Designing a minibinder against glucose-6-phosphate isomerase

The target is glucose-6-phosphate isomerase from Atribacterota, possibly a single domain of it: MKEILKKRNLLEAEAETGNNTFSDILSKVDSNVVRDTLMLLRENESESGRIKVGYTTIYPQCFTRGHIHAPLEEVYFITSGKGIMEIEGEKFEAEAGDVVYIPFAKFHRTENPYHLPLSYVWITVKKEG

The starting design is a 63-residue minibinder: MSLLEFMKAILLQQAKDSKTSDLELKLRKKYIQRYAPDYSDEEYEKIVKQGKEEGEEERRKKN

Predicted structure:
């Protein structure tokens, strides 16, 4: 039975654990691969089971390692700050108000070389079978 | 500088920025309190008030 979500407030969302969250990493790690992620909509909370939604913050001087999400496409909407996006080796700046589209099976990485936190909502959509 | 002081410095700097929403600031509080559960709402409100006042003063001086 699916637990279909109607609404979740960002401040009440559960943090993603074991995946380089700011709180988990800063106690143990001397690296700049740090982010915080809150889960807004889990796949089993949608009718299709194909949509996941989260909210991520990349702290100043931090970055993601980069990876490929197959069979997923992804959209970011930047809500605060600015950062550098890298998609398949192409780098560009993104800031609050921007949408960033990440096609299926593309390497992507986000970094924040600036002095304010970079935050964005992200949506992943599974490829239809 | 301790990790908590670093996190509070980020909160202060973000509160100075006029484009940062109150929701985003509360998110910083949520993460600070997850790391340091005894960090109070009063301490949070004090830093946010300070940051907003300092940011407004800095913007006023640029006019």
């Amino acid at each position: 039975m699916k637990e279909i979500l109607k609404k979740r407030n960002l401040l009440e969302a559960e943090a993603e654990t074991g995946n380089n969250t700011f709180s988990d990493i800063l106690s143990k790690v001397d690296s700049n691969v740090v982010r915080d992620t809150l889960m807004l909509l889990r796949e089993n909370e949608s009718e299709s089971g194909r949509i996941k939604v989260g909210y991520t913050t990349i702290y100043p001087q931090c970055f993601t390692r980069g990876h490929i999400h197959a069979p997923l496409e992804e959209v970011y909407f930047i809500t605060s700050g600015k950062g550098i996006m890298e998609i398949e080796g192409e780098k560009f700046e993104a800031e609050a108000g921007d949408v960033v589209y990440i096609p299926f099976a593309k390497f992507h990485r986000t970094e924040n070389p600036y002095h304010l936190p970079l935050s964005y909502v992200w949506i992943t959509v599974k490829k239809e079978g | 500088m301790s990790l908590l002081e670093f996190m509070k410095a980020i909160l202060l700097q973000q509160a100075k920025d006029s484009k940062t929403s109150d929701l985003e600031l509360k998110l910083r509080k949520k993460y600070i309190q997850r790391y340091a559960p005894d960090y109070s709402d009063e301490e949070y409100e004090k830093i946010v008030k300070q940051g907003k006042e300092e940011g407004e003063e800095e913007r006023r001086k640029k006019n």

At the outset, the binder's first helix and the loop after it lie against the target's hydrophobic Phe22, Leu26, Leu116 and Pro117. Its second helix covers target Leu10 and Leu11 and crosses a mixed polar and nonpolar strand surface that includes Asp36, Leu38, Tyr55, Thr57 and Ser80. All structures and binding outcomes here are computed, and none is measured. Mutations are always in the binder, and each candidate is built from and compared with the current lead, the best design so far.

1. Glu24 to Asp, in helix 2, ranks worse than the starting design. Glutamate hydrogen-bonds to target Tyr55 and Ser119 and rests against Ser80, whereas aspartate only grazes Tyr55 and Ser80. The charge is the same, so the likely difficulty is that the shorter side chain cannot reach its partners in this pose.

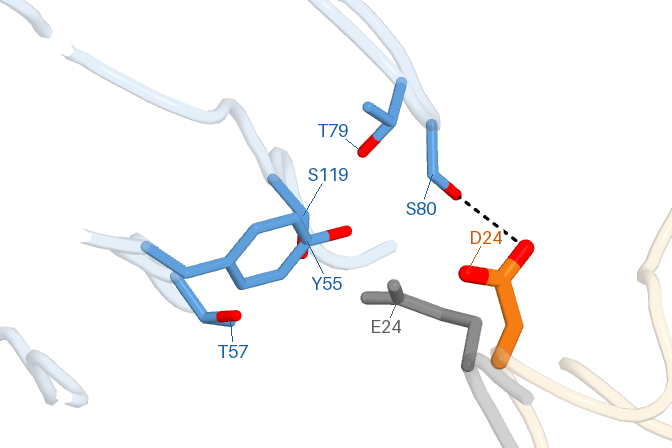
Glu24 to Asp, with the old side chain in gray, the new one in orange, and target residues including Tyr55, Ser80 and Ser119 in blue. Only one of the repeated predictions is pictured each time, with dashes for its possible hydrogen bonds; the discussion ignores those that don't recur across predictions.

2. Leu3 to Phe, Glu24 to Lys, Lys30 to Arg and Tyr35 to Pro together rank far lower. The candidate cannot be placed reliably on the target, so its contacts are unknown. Reversing the charge that faces target Tyr55 and Ser119 could contribute, as could putting proline in a helix, but neither is tested alone.

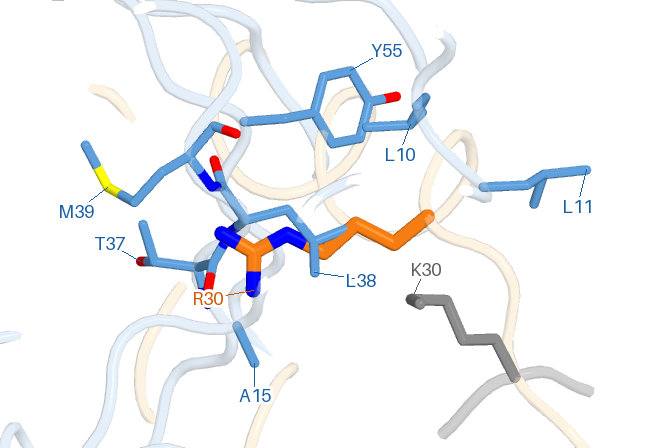
Lys30 to Arg, overlaid on the lead's pose near target Leu10, Leu11 and Leu38.

3. With Leu27 to Phe, Arg28 to Ile, Lys30 to Val and Tyr31 to Leu, the candidate underperforms badly in silico. No dependable bound arrangement emerges. In the lead, Arg28 hydrogen-bonds to target Thr57, and Lys30 to the target backbone at Leu11 and Ala13. Isoleucine and valine side chains cannot make these bonds and are less suited to helices, which may explain part of the loss.

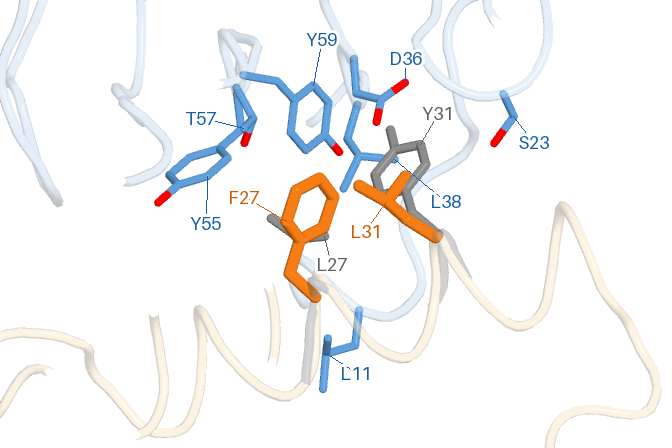
Leu27 to Phe and Tyr31 to Leu, superimposed on the lead's pose beside target Asp36, Leu38 and Tyr55.

4. Lys26 to Arg leaves the ranking essentially unchanged. Both side chains lean on target Leu11 from helix 2, presumably through their nonpolar stems, so the different charged tip seems to add nothing. The starting design remains the lead.

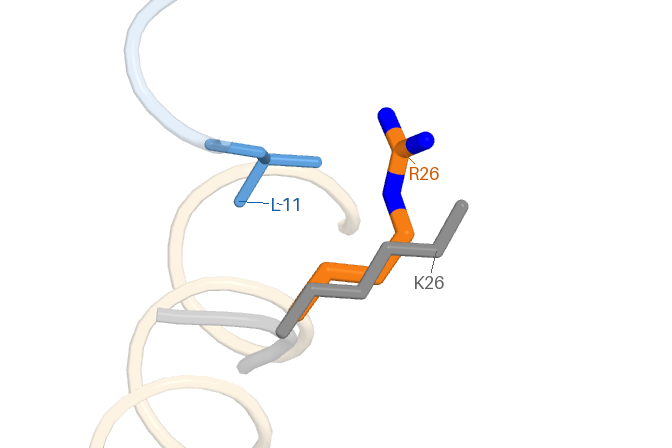
Lys26 to Arg beside target Leu11.

5. Lys30 to Arg, on its own, is predicted to diminish binding. Arginine keeps the hydrogen bonds to the backbone of target Leu11 and Ala13 and adds one to that of Leu10. However, binder positions 30 and 31 both lose their packing against target Leu38. The extra bond apparently does not repay the poorer fit of the broader tip.

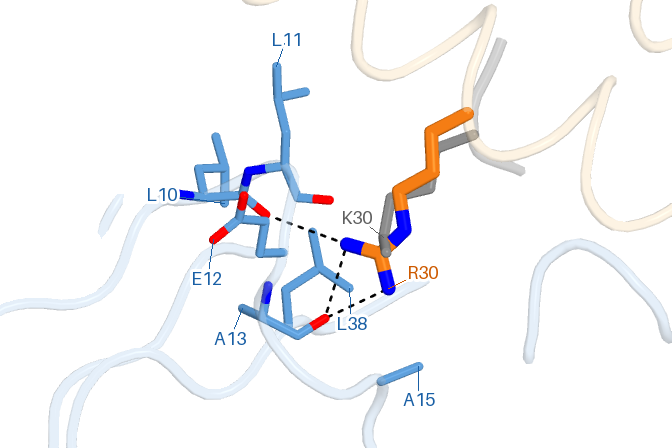
Lys30 to Arg among target Leu10, Leu11, Ala13 and Leu38.

6. Phe6 to Tyr, Arg28 to Trp, Tyr31 to Phe and Tyr35 to Arg rank better, and this candidate becomes the current lead. The binder shifts on the target. Position 6 leaves target Phe22 for Val29 and hydrogen-bonds to the Pro60 backbone. Trp28 gives up arginine's hydrogen bond to target Thr57 but spreads its large ring over Thr57, Tyr59 and Pro117. Phe31 retains target Asp36 and Leu38 and adds Thr57. Where Tyr35 scarcely reached target Ser23, Arg35 forms a salt bridge with target Asp36 and a hydrogen bond to Tyr59. Wider aromatic packing and charge pairing plausibly both help, though no single mutation can take the credit.

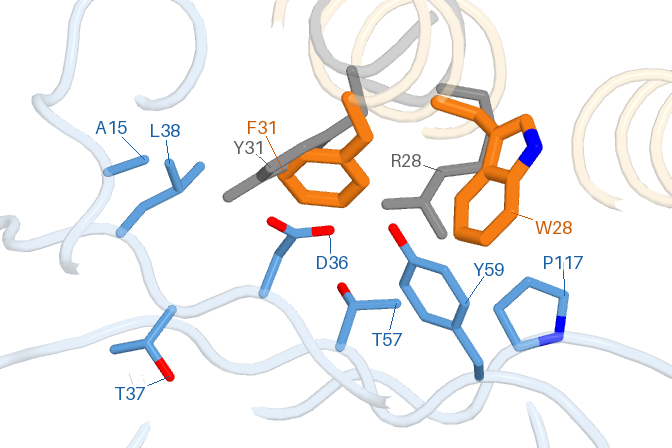
Tyr31 to Phe and Arg28 to Trp, with target Asp36, Leu38, Thr57, Tyr59 and Pro117.

7. Lys26 to Arg ranks about level with the new lead and is not kept. Even in the shifted pose, either residue simply rests against target Leu11.

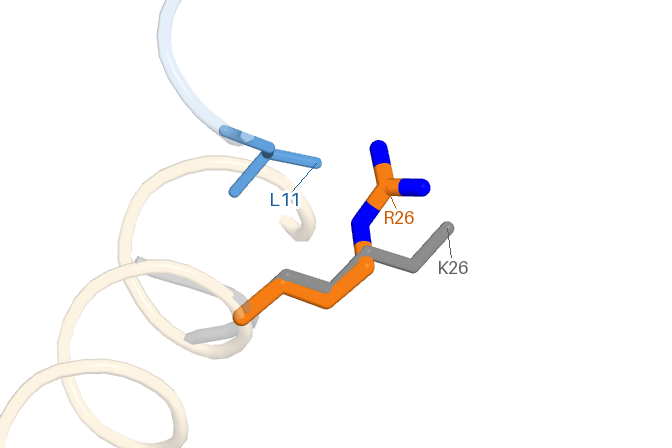
Lys26 to Arg next to the target's Leu11.

8. Leu3 to Phe, Leu23 to Tyr, Phe31 to Arg and Arg35 to Lys rank far worse. The pose moves, with Phe3 meeting target Phe22 and Leu26, and Tyr23 hydrogen-bonding to target Asn9 and the Leu10 backbone. Arg31 pairs with target Asp36 but loses phenylalanine's contact with Leu38, while Lys35 makes neither of arginine's bonds to target Asp36 and Tyr59. These losses may outweigh the gains elsewhere.

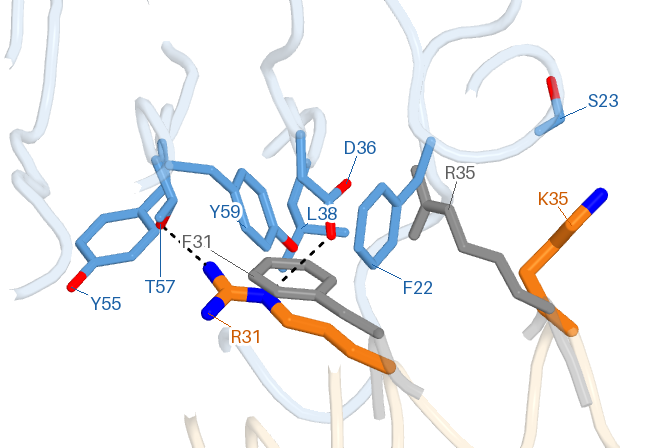
Phe31 to Arg and Arg35 to Lys near target Phe22, Asp36, Leu38 and Tyr59.

9. The combination of Met7 to Leu, Leu23 to Tyr, Glu24 to Asn and Phe31 to Tyr underperforms in silico. Leu7 still touches target Tyr59, and the new tyrosines add hydrogen bonds to target Asn9 and Thr57. Neutral Asn24, however, loses the bond to target Ser80, and binder Arg35 loses its bond to target Tyr59. The established polar contacts may be worth more than the new ones.

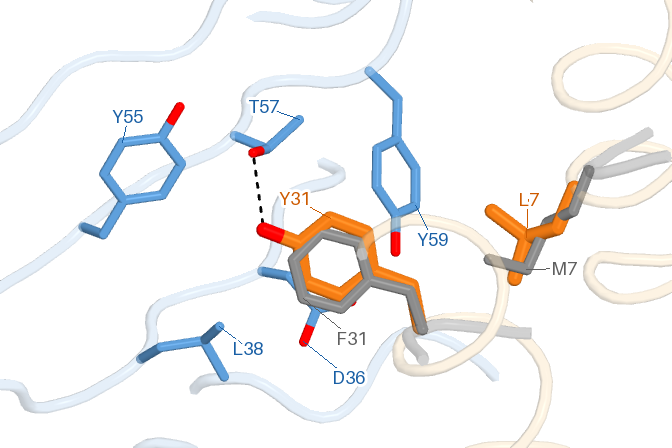
Phe31 to Tyr and Met7 to Leu, with target Asp36, Leu38, Thr57 and Tyr59.

10. Ser2 to Thr makes no real difference to the ranking. Neither residue, in the binder's opening loop, holds a lasting contact with the target. A hydrogen bond appears between binder Arg34 and the backbone of target Glu16, without evident benefit, and the lead stands.

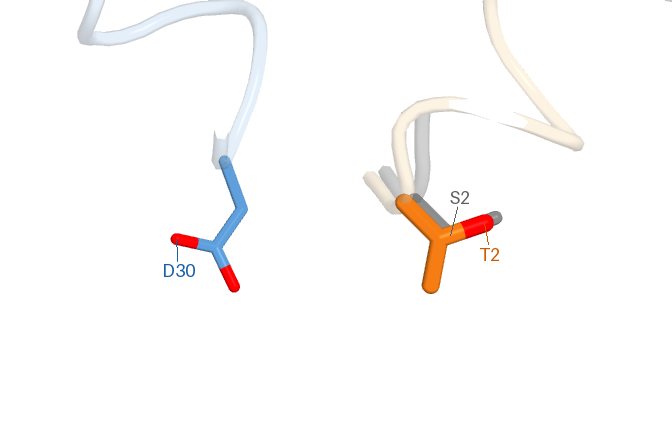
Ser2 to Thr, shown with target Asp30.

11. Met1 to Arg, Leu3 to Met, Tyr6 to Arg and Leu27 to Ser are predicted to diminish binding sharply. The candidate has no trustworthy pose to inspect. In the lead, Leu27 nestles among target Leu10, Leu11 and Tyr55, and Tyr6 engages target Val29 and Pro60. A small polar serine and a charged arginine are probably poor substitutes on these largely nonpolar surfaces.

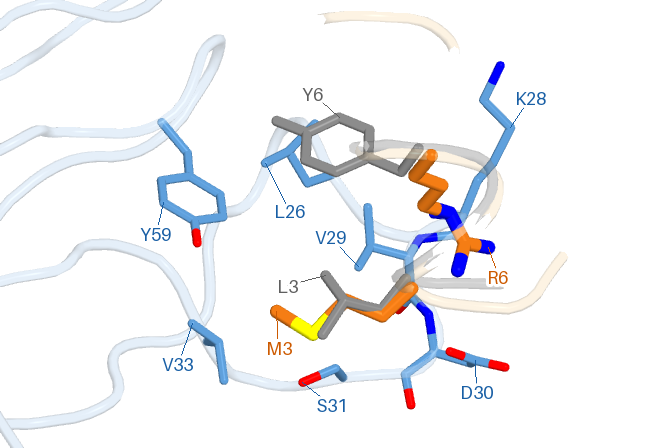
Tyr6 to Arg and Leu3 to Met, laid over the lead's pose near target Val29, Ser31 and Tyr59.

12. Glu24 to Asp outperforms the current lead in silico and is carried forward. Aspartate keeps the hydrogen bond to target Ser80 while shedding glutamate's packing against it, so the contacts do not explain the gain. The same mutation ranks worse in candidate 1, where glutamate has bonds to target Tyr55 and Ser119 to lose. Those are already absent here, which suggests that the preferred length depends on the pose.

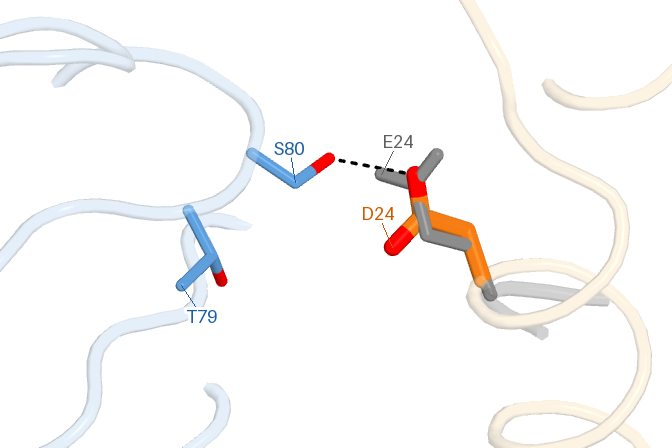
Glu24 to Asp beside target Thr79 and Ser80.

13. Gln14 to Asp, in helix 1, ranks lower. Both residues sit against target Pro117, so no lost contact accounts for the result. A charge beside this nonpolar loop residue may be costly, and aspartate also tends to destabilize helices.

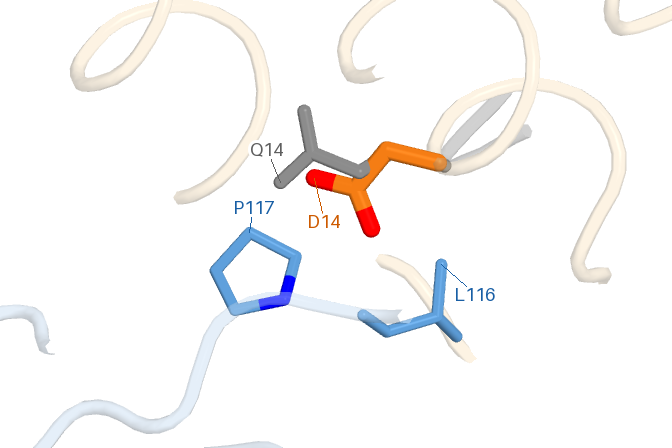
Gln14 to Asp near target Leu116 and Pro117.

14. Met1 to Ser, Leu3 to Ile, Ile10 to Val and Arg34 to Pro rank far below the lead. Ser1 stays free of the target, Ile3 gains target Phe22 and Leu26, and Val10 preserves the contacts with target Pro60 and Pro117. Pro34 forfeits arginine's packing on target Ala15, its hydrogen bond to the Glu16 backbone and its salt bridge with Asp36. Proline may also distort helix 2, where Trp28 loses target Thr57, making it the likeliest cause.

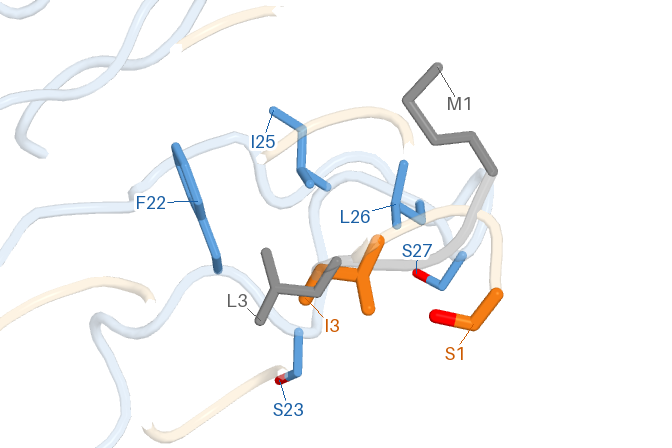
Leu3 to Ile and Met1 to Ser, with target Phe22, Ile25 and Leu26.

15. Gln13 to Ile, Asp24 to His, Phe31 to Tyr and Arg34 to His underperform by a wide margin in silico. Ile13 remains at the fringe, and Tyr31 adds a hydrogen bond to target Thr57. His24 trades the bond to target Ser80 for one to Tyr55. His34 still touches target Ala15 but no longer bonds to Glu16 or Asp36. Replacing well-paired charged residues with mostly neutral histidines is a plausible reason for the drop.

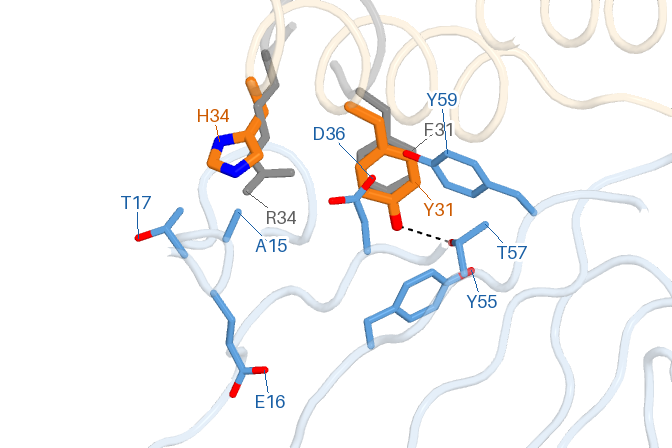
Phe31 to Tyr and Arg34 to His near target Ala15, Glu16, Asp36 and Thr57.

16. Ile10 to Thr, Gln13 to Glu, Gln14 to Met and Lys61 to Arg are predicted to boost binding, and all four pass into the current lead. The contacts change little and leave the cause open. Thr10 keeps target Pro60 and Pro117, Glu13 only brushes target Leu116, and Arg61 in helix 3 has no stable target partner. Met14 offers target Pro117 a more hydrophobic neighbor, which would fit the poor showing of aspartate there. Binder Arg35 also gains packing against target Phe22.

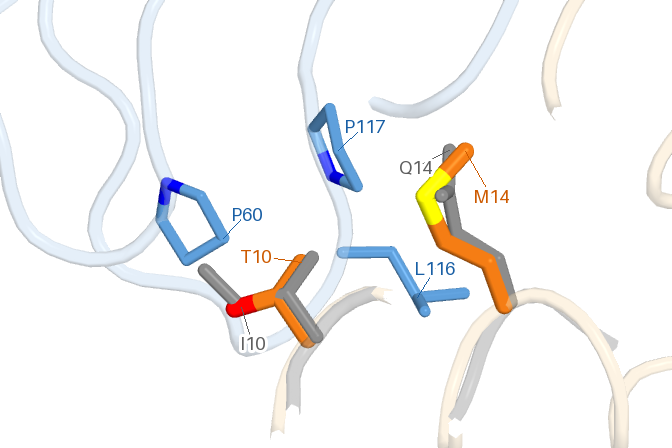
Ile10 to Thr and Gln14 to Met, with target Pro60, Leu116 and Pro117.

17. A candidate with Met14 to Gln, Trp28 to Gln, Phe31 to Arg and Arg35 to Tyr ranks much worse. Gln14 stays on target Pro117, but Gln28 replaces tryptophan's broad packing with a hydrogen bond to target Tyr59. Arg31 pairs with target Asp36 and loses Leu38, while Tyr35 abandons target Asp36 and Tyr59 for Leu26. As in candidate 8, a salt bridge from position 31 does not seem to make up for what is removed.

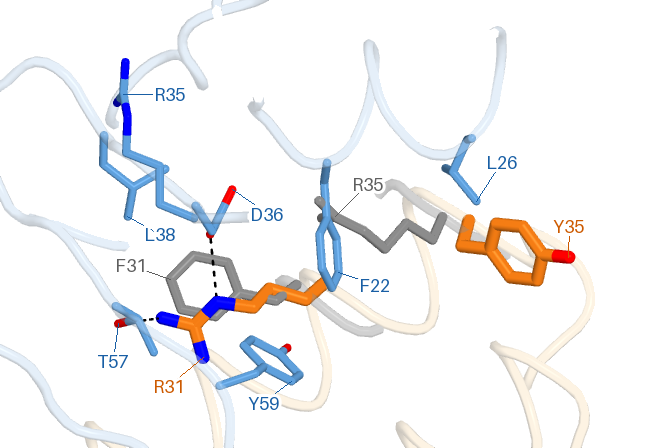
Phe31 to Arg and Arg35 to Tyr among target Leu26, Asp36, Leu38, Thr57 and Tyr59.

18. Lys26 to Arg ranks on a par with the lead, so lysine stays. The contact with target Leu11 persists. Elsewhere, binder Leu3 picks up target Val33 and binder Arg35 lets go of target Phe22, with no clear net effect.

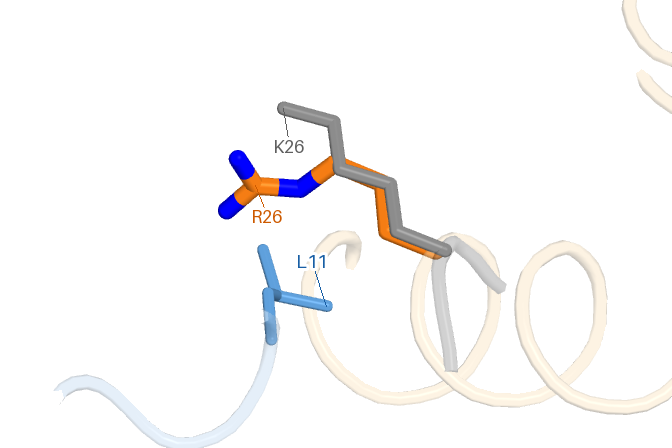
Lys26 to Arg, drawn with target Leu11.

19. Asp17 to Tyr, Lys26 to Ile, Leu27 to Trp and Arg34 to Tyr rank far lower. The bound position is too uncertain to show new contacts. Tryptophan may be too bulky for leucine's place among target Leu10, Leu11 and Tyr55, and tyrosine cannot reproduce the salt bridge from Arg34 to target Asp36.

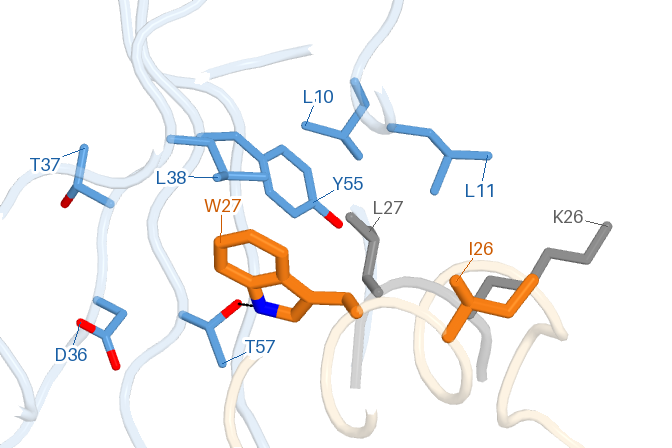
Leu27 to Trp and Lys26 to Ile, placed on the lead's pose beside target Leu10, Leu11 and Tyr55.

The best design overall is candidate 16: MSLLEYMKATLLEMAKDSKTSDLDLKLWKKFIQRRAPDYSDEEYEKIVKQGKEEGEEERRRKN

It ranks far better than the starting design, and its interface is predicted with confidence. It carries Phe6 to Tyr, Arg28 to Trp, Tyr31 to Phe and Tyr35 to Arg from candidate 6, Glu24 to Asp from candidate 12, and Ile10 to Thr, Gln13 to Glu, Gln14 to Met and Lys61 to Arg from candidate 16.

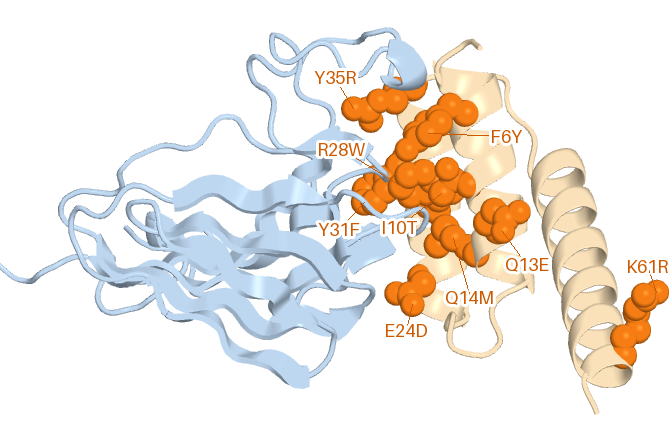
The final complex, with the target in pale blue, the binder in pale orange and the side chains that differ from the start as orange spheres.

Against this target, the predictions favor a second helix with a hydrophobic center. Binder Leu27 fits against target Leu10, Leu11 and Tyr55, while the rings of binder Trp28 and Phe31 cover target Leu38, Thr57, Tyr59 and Pro117. Charged side chains surround that center, with arginines at 34 and 35 for target Asp36, lysine at 30 for the backbone of target Leu11 and Ala13, and an acid at 24 for target Ser80, preferably aspartate in the final pose. On helix 1, the favored design sets Tyr6, Thr10 and Met14 against the target loops bearing Pro60 and Pro117. Binder position 26 accepts lysine or arginine, and position 2 serine or threonine.

Single mutations show that the predictions disfavor arginine at 30 and aspartate at 14. The evidence from combined mutations is less direct, but it argues against proline in helix 2, a much smaller or larger residue at 27, arginine at 31, and giving up the acid at 24, the tryptophan at 28 or either arginine that pairs with target Asp36.